# Side-chain replacements in a minibinder against archaeal elongation factor 1-beta

The target is elongation factor 1-beta from Archaea, or possibly one domain of it: MGQVLLTFEIMPNGLEVDLDTMRKGVETKISGFCKIEQVEIKPIAFGLKALMMNIVVEDEEGMMDRVEAEIGSVEGVQSARVFALNKI

The starting design is a 68-residue minibinder: SMSLREQYERFRDYVRYLLANASKDDREEAERLLDDLLEAVEAGDEKKAKKAADKILKFLKEVKEANQ

Nothing here was tested at the bench, and all structures and effects on binding are a model's predictions.

1. The first trial makes Y17W and K48E in the binder. Y17, in helix 1, rests against target N13 and Q78, while K48, in helix 3, has no lasting contact with the target. The variant performs on a par with the starting design in silico, and the latter remains the running best. W17 meets the same residues as the tyrosine and E48 meets none, so the larger ring seems to find nothing new in this pose.

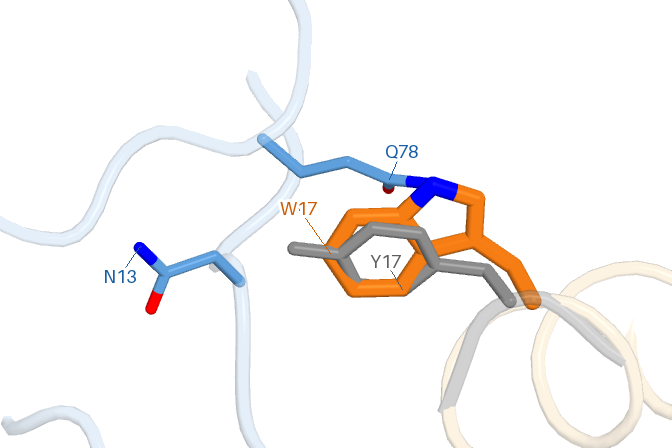
Y17W with target N13 and Q78; in the close-ups the old side chain is gray, the new one orange and the target's residues blue. The close-ups each come from a single predicted structure, whose polar contacts are dashed; a bond that most other predictions lack is treated as absent in the text.

2. F11M and K50I are made together. F11, in helix 1, lies against target F46 and L48, and K50, in helix 3, only grazes F46. By the model, this variant is far more likely to bind, and it becomes the running best, carrying both replacements forward. M11 touches only F46, and I50 now packs against that ring too. The binder settles into a new pose, in which Q7 hydrogen-bonds to the backbone of target F46, Y14 trades its hydrogen bond to the target P12 backbone for one to S79, and Y17 reaches target R81. A more hydrophobic enclosure for F46 is a plausible cause, though this trial cannot divide the credit.

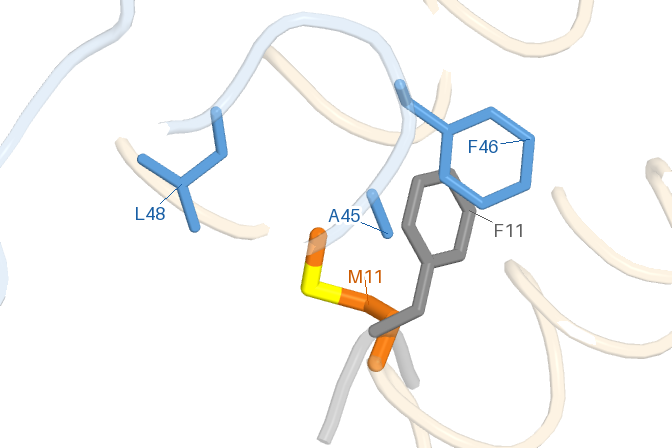
F11M with target A45, F46 and L48.

3. L60I alters a helix 3 residue whose backbone hydrogen-bonds to target Q78. The variant underperforms by a wide margin in silico. I60 has no stable contact, and the pose moves: binder Y14 returns to the target P12 backbone, Y17 leaves target R81, and I50 leaves target F46. The lost contacts may account for the decline, but they do not reveal why so modest a replacement moves the binder.

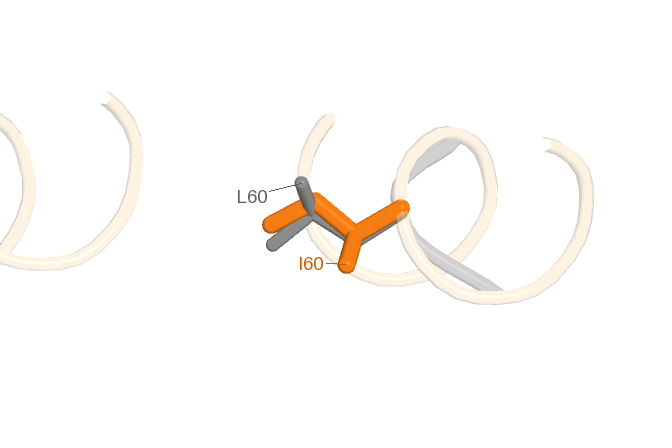
L60I, with no target residue near enough to be drawn.

4. I50K restores the original lysine where isoleucine packs against target F46. The model finds binding far less likely. K50 hardly reaches the ring, binder V41 loses it as well, and the pose shifts, taking Y14 off target S79 and Y17 off target R81. Since M11 is still present, this trial shows that I50 matters in its own right, probably because its compact hydrocarbon covers an aromatic ring better than a flexible, charged chain does.

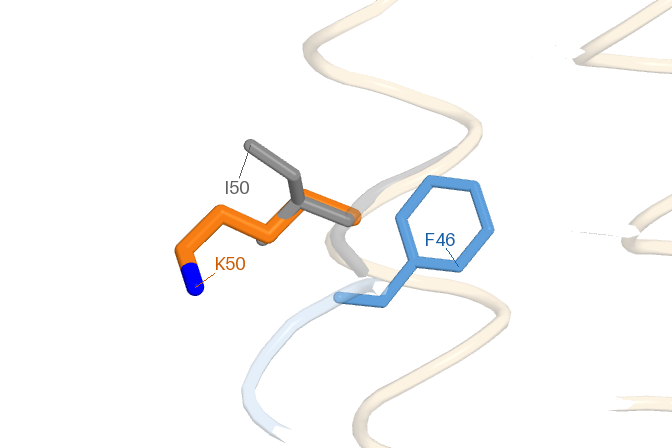
I50K with target F46.

5. K47D reverses the charge of a helix 3 residue that makes no regular contact with the target. Predicted binding is essentially unchanged, and the running best stands. D47 also stays clear of the target, which presumably explains why either charge is tolerated.

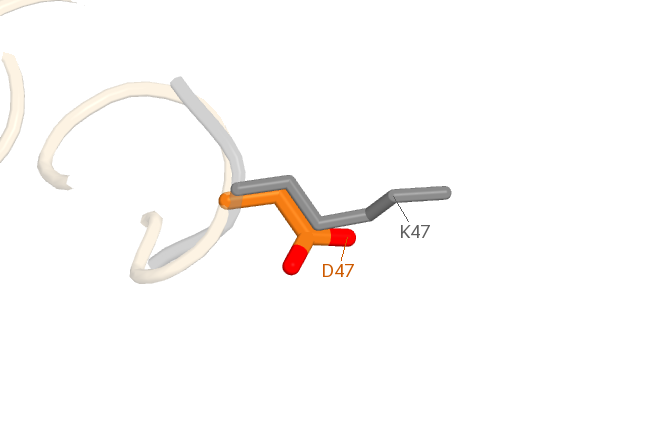
K47D, with no target residue near enough to be drawn.

6. This trial combines M11W and K64H. Binder M11 touches target F46, while K64, near the end of helix 3, lies against target Q78 and hydrogen-bonds to the backbone of G72, V77 and Q78. The pair underperforms the running best in silico. W11 spreads across target A45, F46 and L48, but H64 only brushes Q78, and the backbones of binder L60 and K61 lose their bonds to that residue. Histidine may be too short to stand in for lysine, although the bulk of the tryptophan could also contribute.

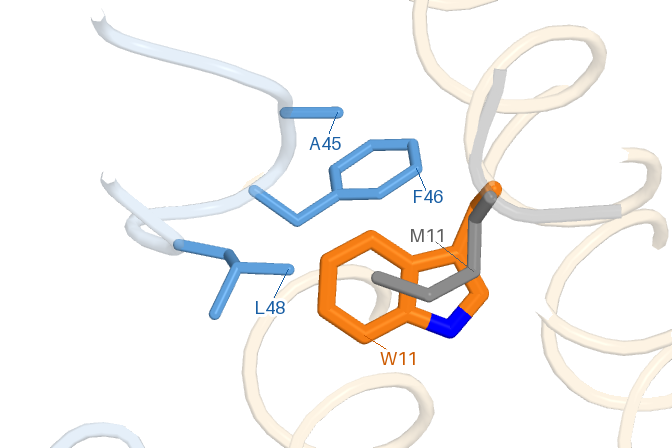
M11W with target A45, F46 and L48.

7. L37F enlarges a helix 2 side chain that packs against target F46. The variant is less likely to bind, by the model. F37 keeps the contact, but binder M11 and V41 lose theirs with F46, and M11 meets target L48 instead. The added ring appears to crowd its neighbors out of a pocket that leucine already fills.

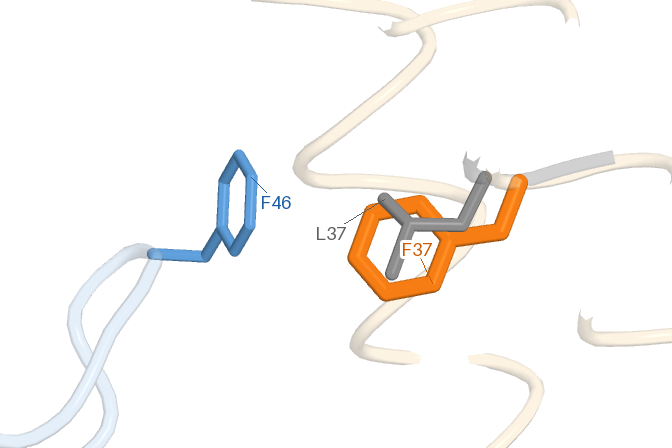
L37F with target F46.

8. Y17E is paired with K24E. Y17 rests on target R81, and K24, in helix 2, has no persistent target contact. In silico, the result falls far below the running best. E24 remains out of contact, and E17 forms no salt bridge with R81, instead touching target Q78 and hydrogen-bonding to S79. The pose changes, with binder Y14 losing target S79 and both V41 and I50 losing target F46. Removal of the ring that lay against the arginine is the likelier cause, but it is not tested alone.

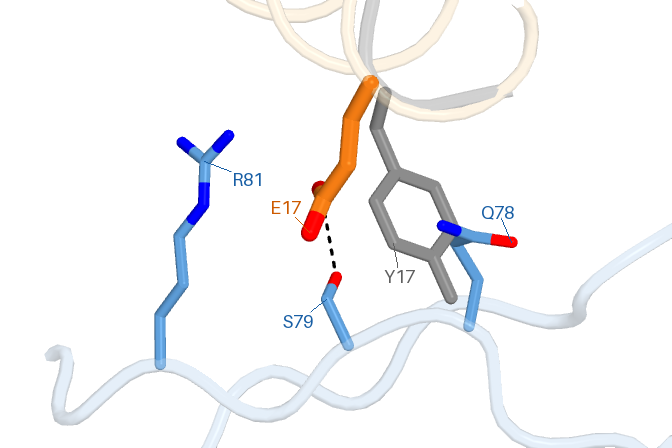
Y17E with target Q78, S79 and R81.

9. The replacements here are L18F and L57R. L18, in helix 1, contacts target Q78, and L57, in helix 3, sits against target G14, L15 and L48. The model rates binding as less likely. F18 extends to target S79, while R57 keeps L15 and L48, gives up G14 and hydrogen-bonds to the F46 backbone. Binder V41 and A49 come away from F46. A charged group may sit poorly on this nonpolar patch, though the phenylalanine could share the blame.

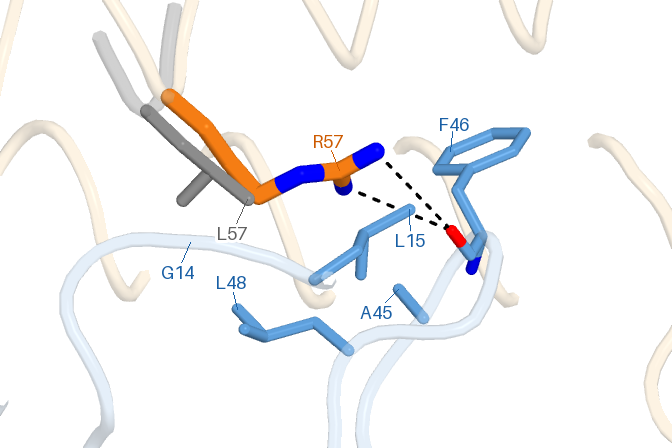
L57R with target G14, L15, A45, F46 and L48.

10. K51A shortens a helix 3 side chain that does not consistently reach the target. This variant underperforms in silico. A51 makes no contact either, and the only loss is the hydrogen bond from the binder L60 backbone to target Q78. The contacts give no clear explanation.

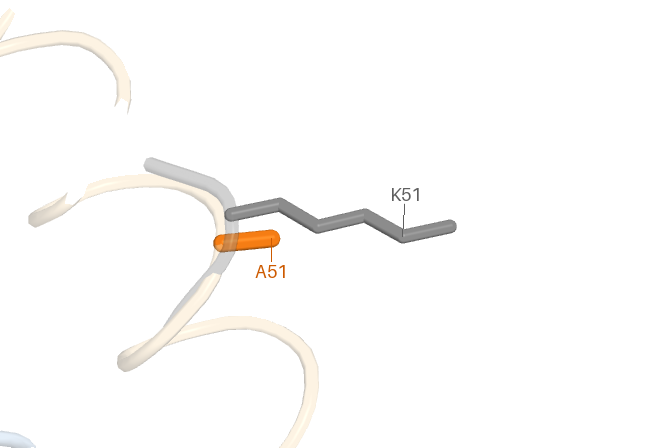
K51A, with no target residue near enough to be drawn.

11. Q7I replaces a helix 1 glutamine that lies against target A45 and F46 and hydrogen-bonds to the F46 backbone. Binding becomes less likely, by the model. I7 preserves the packing, but its side chain cannot form a hydrogen bond. With no other contact changed, the missing bond is the probable reason.

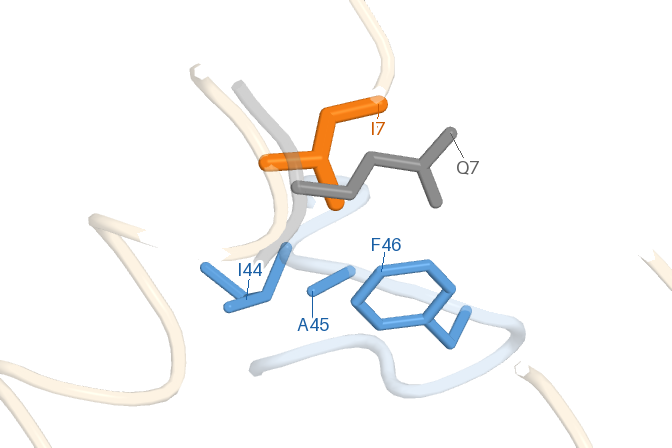
Q7I with target I44, A45 and F46.

12. Y17W is now made alone, at a tyrosine that packs against target R81. The variant outperforms the running best in silico and takes its place, so W17 joins M11 and I50 in subsequent trials. The tryptophan covers target S79 as well as R81, while binder R10 loses touch with target I44. A broad indole is well suited to lying against arginine, which may explain the gain. In trial 1 the same replacement faced target N13 and Q78 and came with K48E, so its value may depend on the pose.

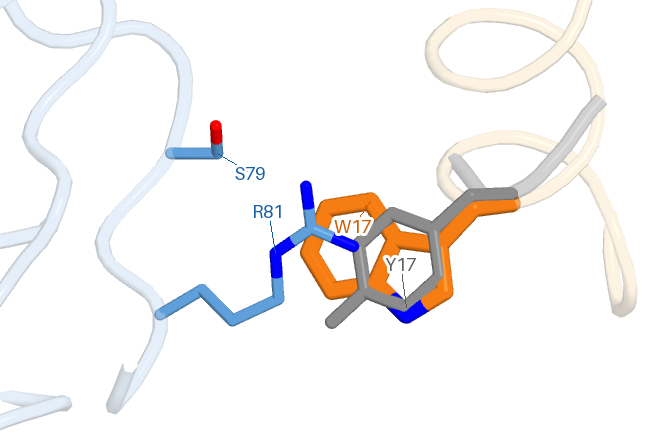
Y17W with target S79 and R81.

13. Q7I is repeated with W17 in place, the glutamine still touching target A45 and F46 and bonding to the F46 backbone. It underperforms the running best in silico. I7 again keeps the packing without the hydrogen bond. Binder R10 gains packing and a hydrogen bond at target I44, and M11 reaches target A45, yet these do not compensate, which supports a specific role for the glutamine's amide.

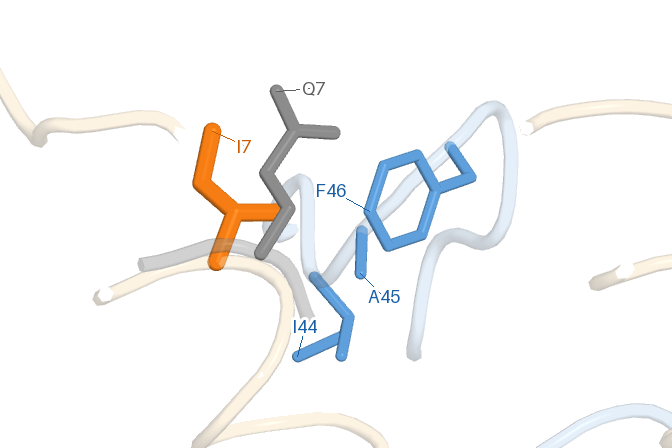
Q7I with target I44, A45 and F46.

14. I50Q and L60V both fall in helix 3, where I50 packs against target F46 and the L60 backbone bonds to target Q78. By the model, the variant is much less likely to bind. Q50 touches F46 and hydrogen-bonds to its backbone, while V60 meets target L15 in a shifted pose. Binder Y14 loses its bond to target S79, W17 leaves R81, and V41 leaves F46. Both positions were sensitive on their own in trials 3 and 4, so either replacement could be responsible.

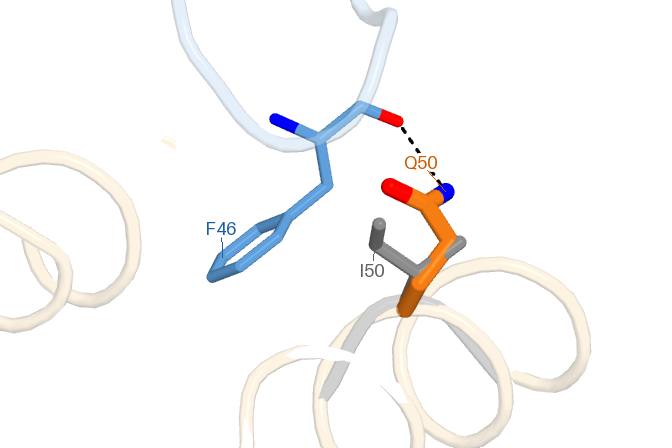
I50Q with target F46.

15. K64Y replaces the lysine that packs against target Q78 and hydrogen-bonds to the backbone of G72, V77 and Q78. The variant underperforms severely in silico. The model cannot place it on the target with any confidence, so no new contacts can be assigned. Lysine's flexible chain and ammonium group can serve several backbone carbonyls at once, which a rigid, neutral tyrosine probably cannot.

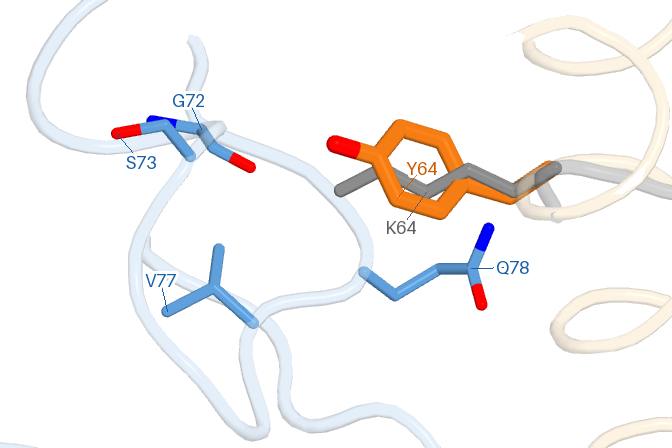
K64Y with target G72, S73, V77 and Q78.

16. L37A accompanies K64Q. L37 borders target F46, and K64 bonds to the target backbone at G72, V77 and Q78. The predicted likelihood of binding drops sharply. A37 no longer reaches F46, although binder Y8 now does. Q64 hydrogen-bonds to target Q78, including its backbone, but not to G72 or V77. A gap in the F46 pocket and a looser hold at the end of helix 3 are both plausible causes, and the trial does not separate them.

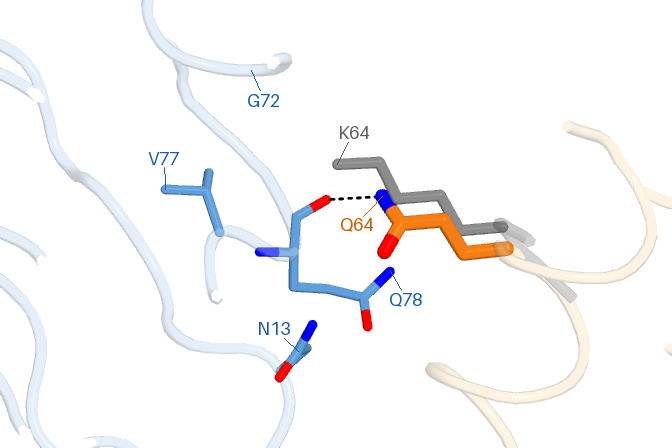
K64Q with target N13, G72, V77 and Q78.

17. L57Q changes only the leucine that sits on target G14, L15 and L48. The variant is less likely to bind than the running best, by the model. Q57 retains L15 and L48 but not G14. Elsewhere in helix 3, I50 loses target F46, D54 loses L15, and the K61 backbone loses its bond to Q78. A polar amide seems to seat this helix less well than leucine does.

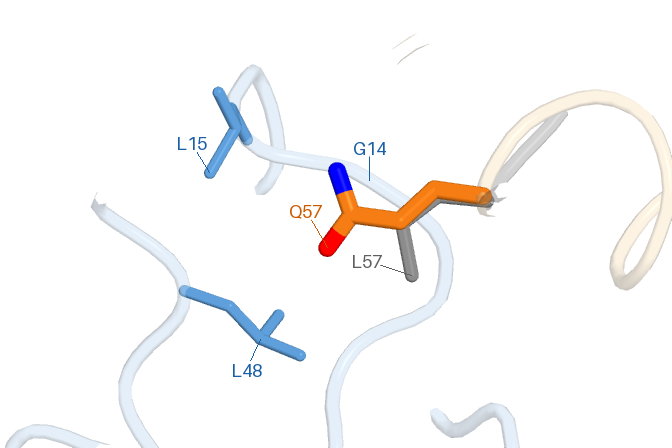
L57Q with target G14, L15 and L48.

18. L60T puts a small polar residue where the leucine's backbone bonds to target Q78. In silico the variant is about level with the running best, which is retained. T60 merely skims Q78, and binder K61 and K64 lose their hydrogen bonds to target Q78 and G72, respectively. Gains by binder R10 at target I44 and by binder M11 at target A45 and L48 may offset this. Threonine is beta-branched like isoleucine and valine, so branching alone cannot explain trials 3 and 14.

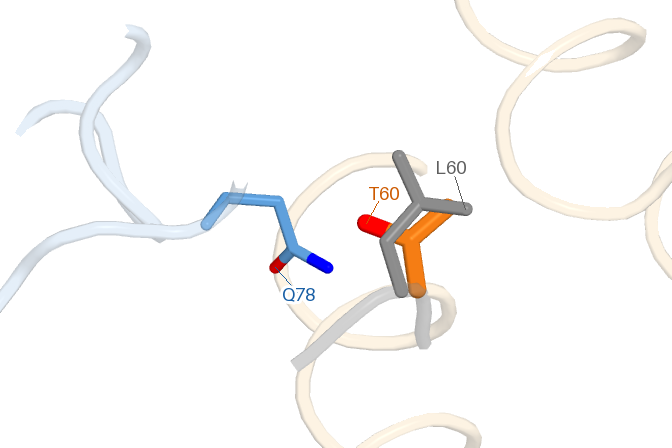
L60T with target Q78.

19. L18F is combined with L57E. L18 touches target Q78, and L57 covers target G14, L15 and L48. The model finds this variant far less likely to bind. It yields no reliable pose from which to read contacts. Placing a carboxylate against the target's leucines is probably costly, in keeping with the results for arginine and glutamine here, although the effect of L18F is never isolated.

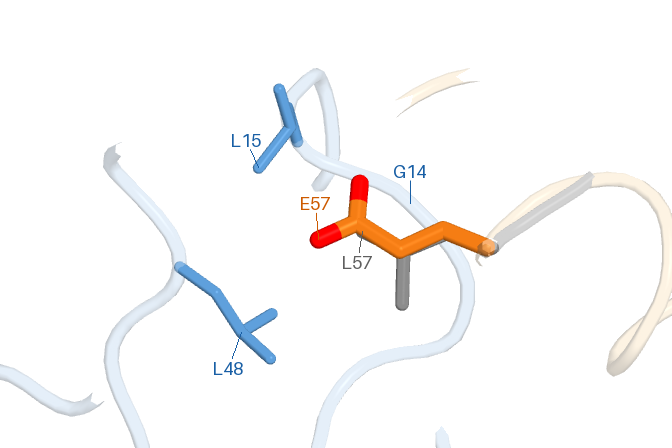
L57E with target G14, L15 and L48.

The best design overall comes from trial 12 and carries F11M, Y17W and K50I. It far outperforms the starting design in silico, and its interface is predicted with confidence.

Its sequence is: SMSLREQYERMRDYVRWLLANASKDDREEAERLLDDLLEAVEAGDEKKAIKAADKILKFLKEVKEANQ

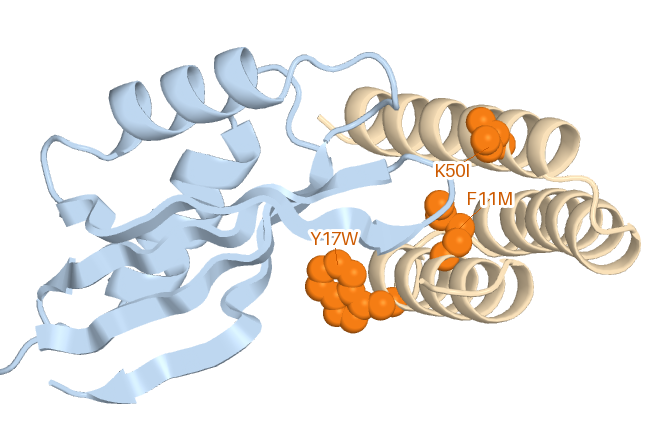
The final complex, with the target in pale blue, the binder in pale orange and the side chains that differ from the start as orange spheres.

Against this target, the predictions favor a snug, mostly aliphatic pocket around the loop residue F46, formed by binder L4, M11, L37, V41, A49, I50 and A53. Isoleucine at position 50 has the clearest support, and leucine does better than phenylalanine at 37. At the rim, they favor glutamine at position 7, which can hydrogen-bond to the F46 backbone. Leucine is preferred at 57, over target G14, L15 and L48. Along the target strand bearing Q78, S79 and R81, the model favors tryptophan at 17 and a pose in which binder Y14 hydrogen-bonds to S79, with lysine at 64 engaging the target backbone at G72, V77 and Q78.

The predictions argue against polar or charged residues at binder positions 50 and 57, extra bulk at 37, isoleucine at 7 and replacement of K64. More tentatively, since these changes came in pairs, they disfavor glutamate at 17 and alanine at 37. Position 60 accepts threonine but not isoleucine, for reasons that remain unclear. Away from the interface, K47D is tolerated whereas K51A is not, so a lack of target contact does not guarantee that a replacement is neutral.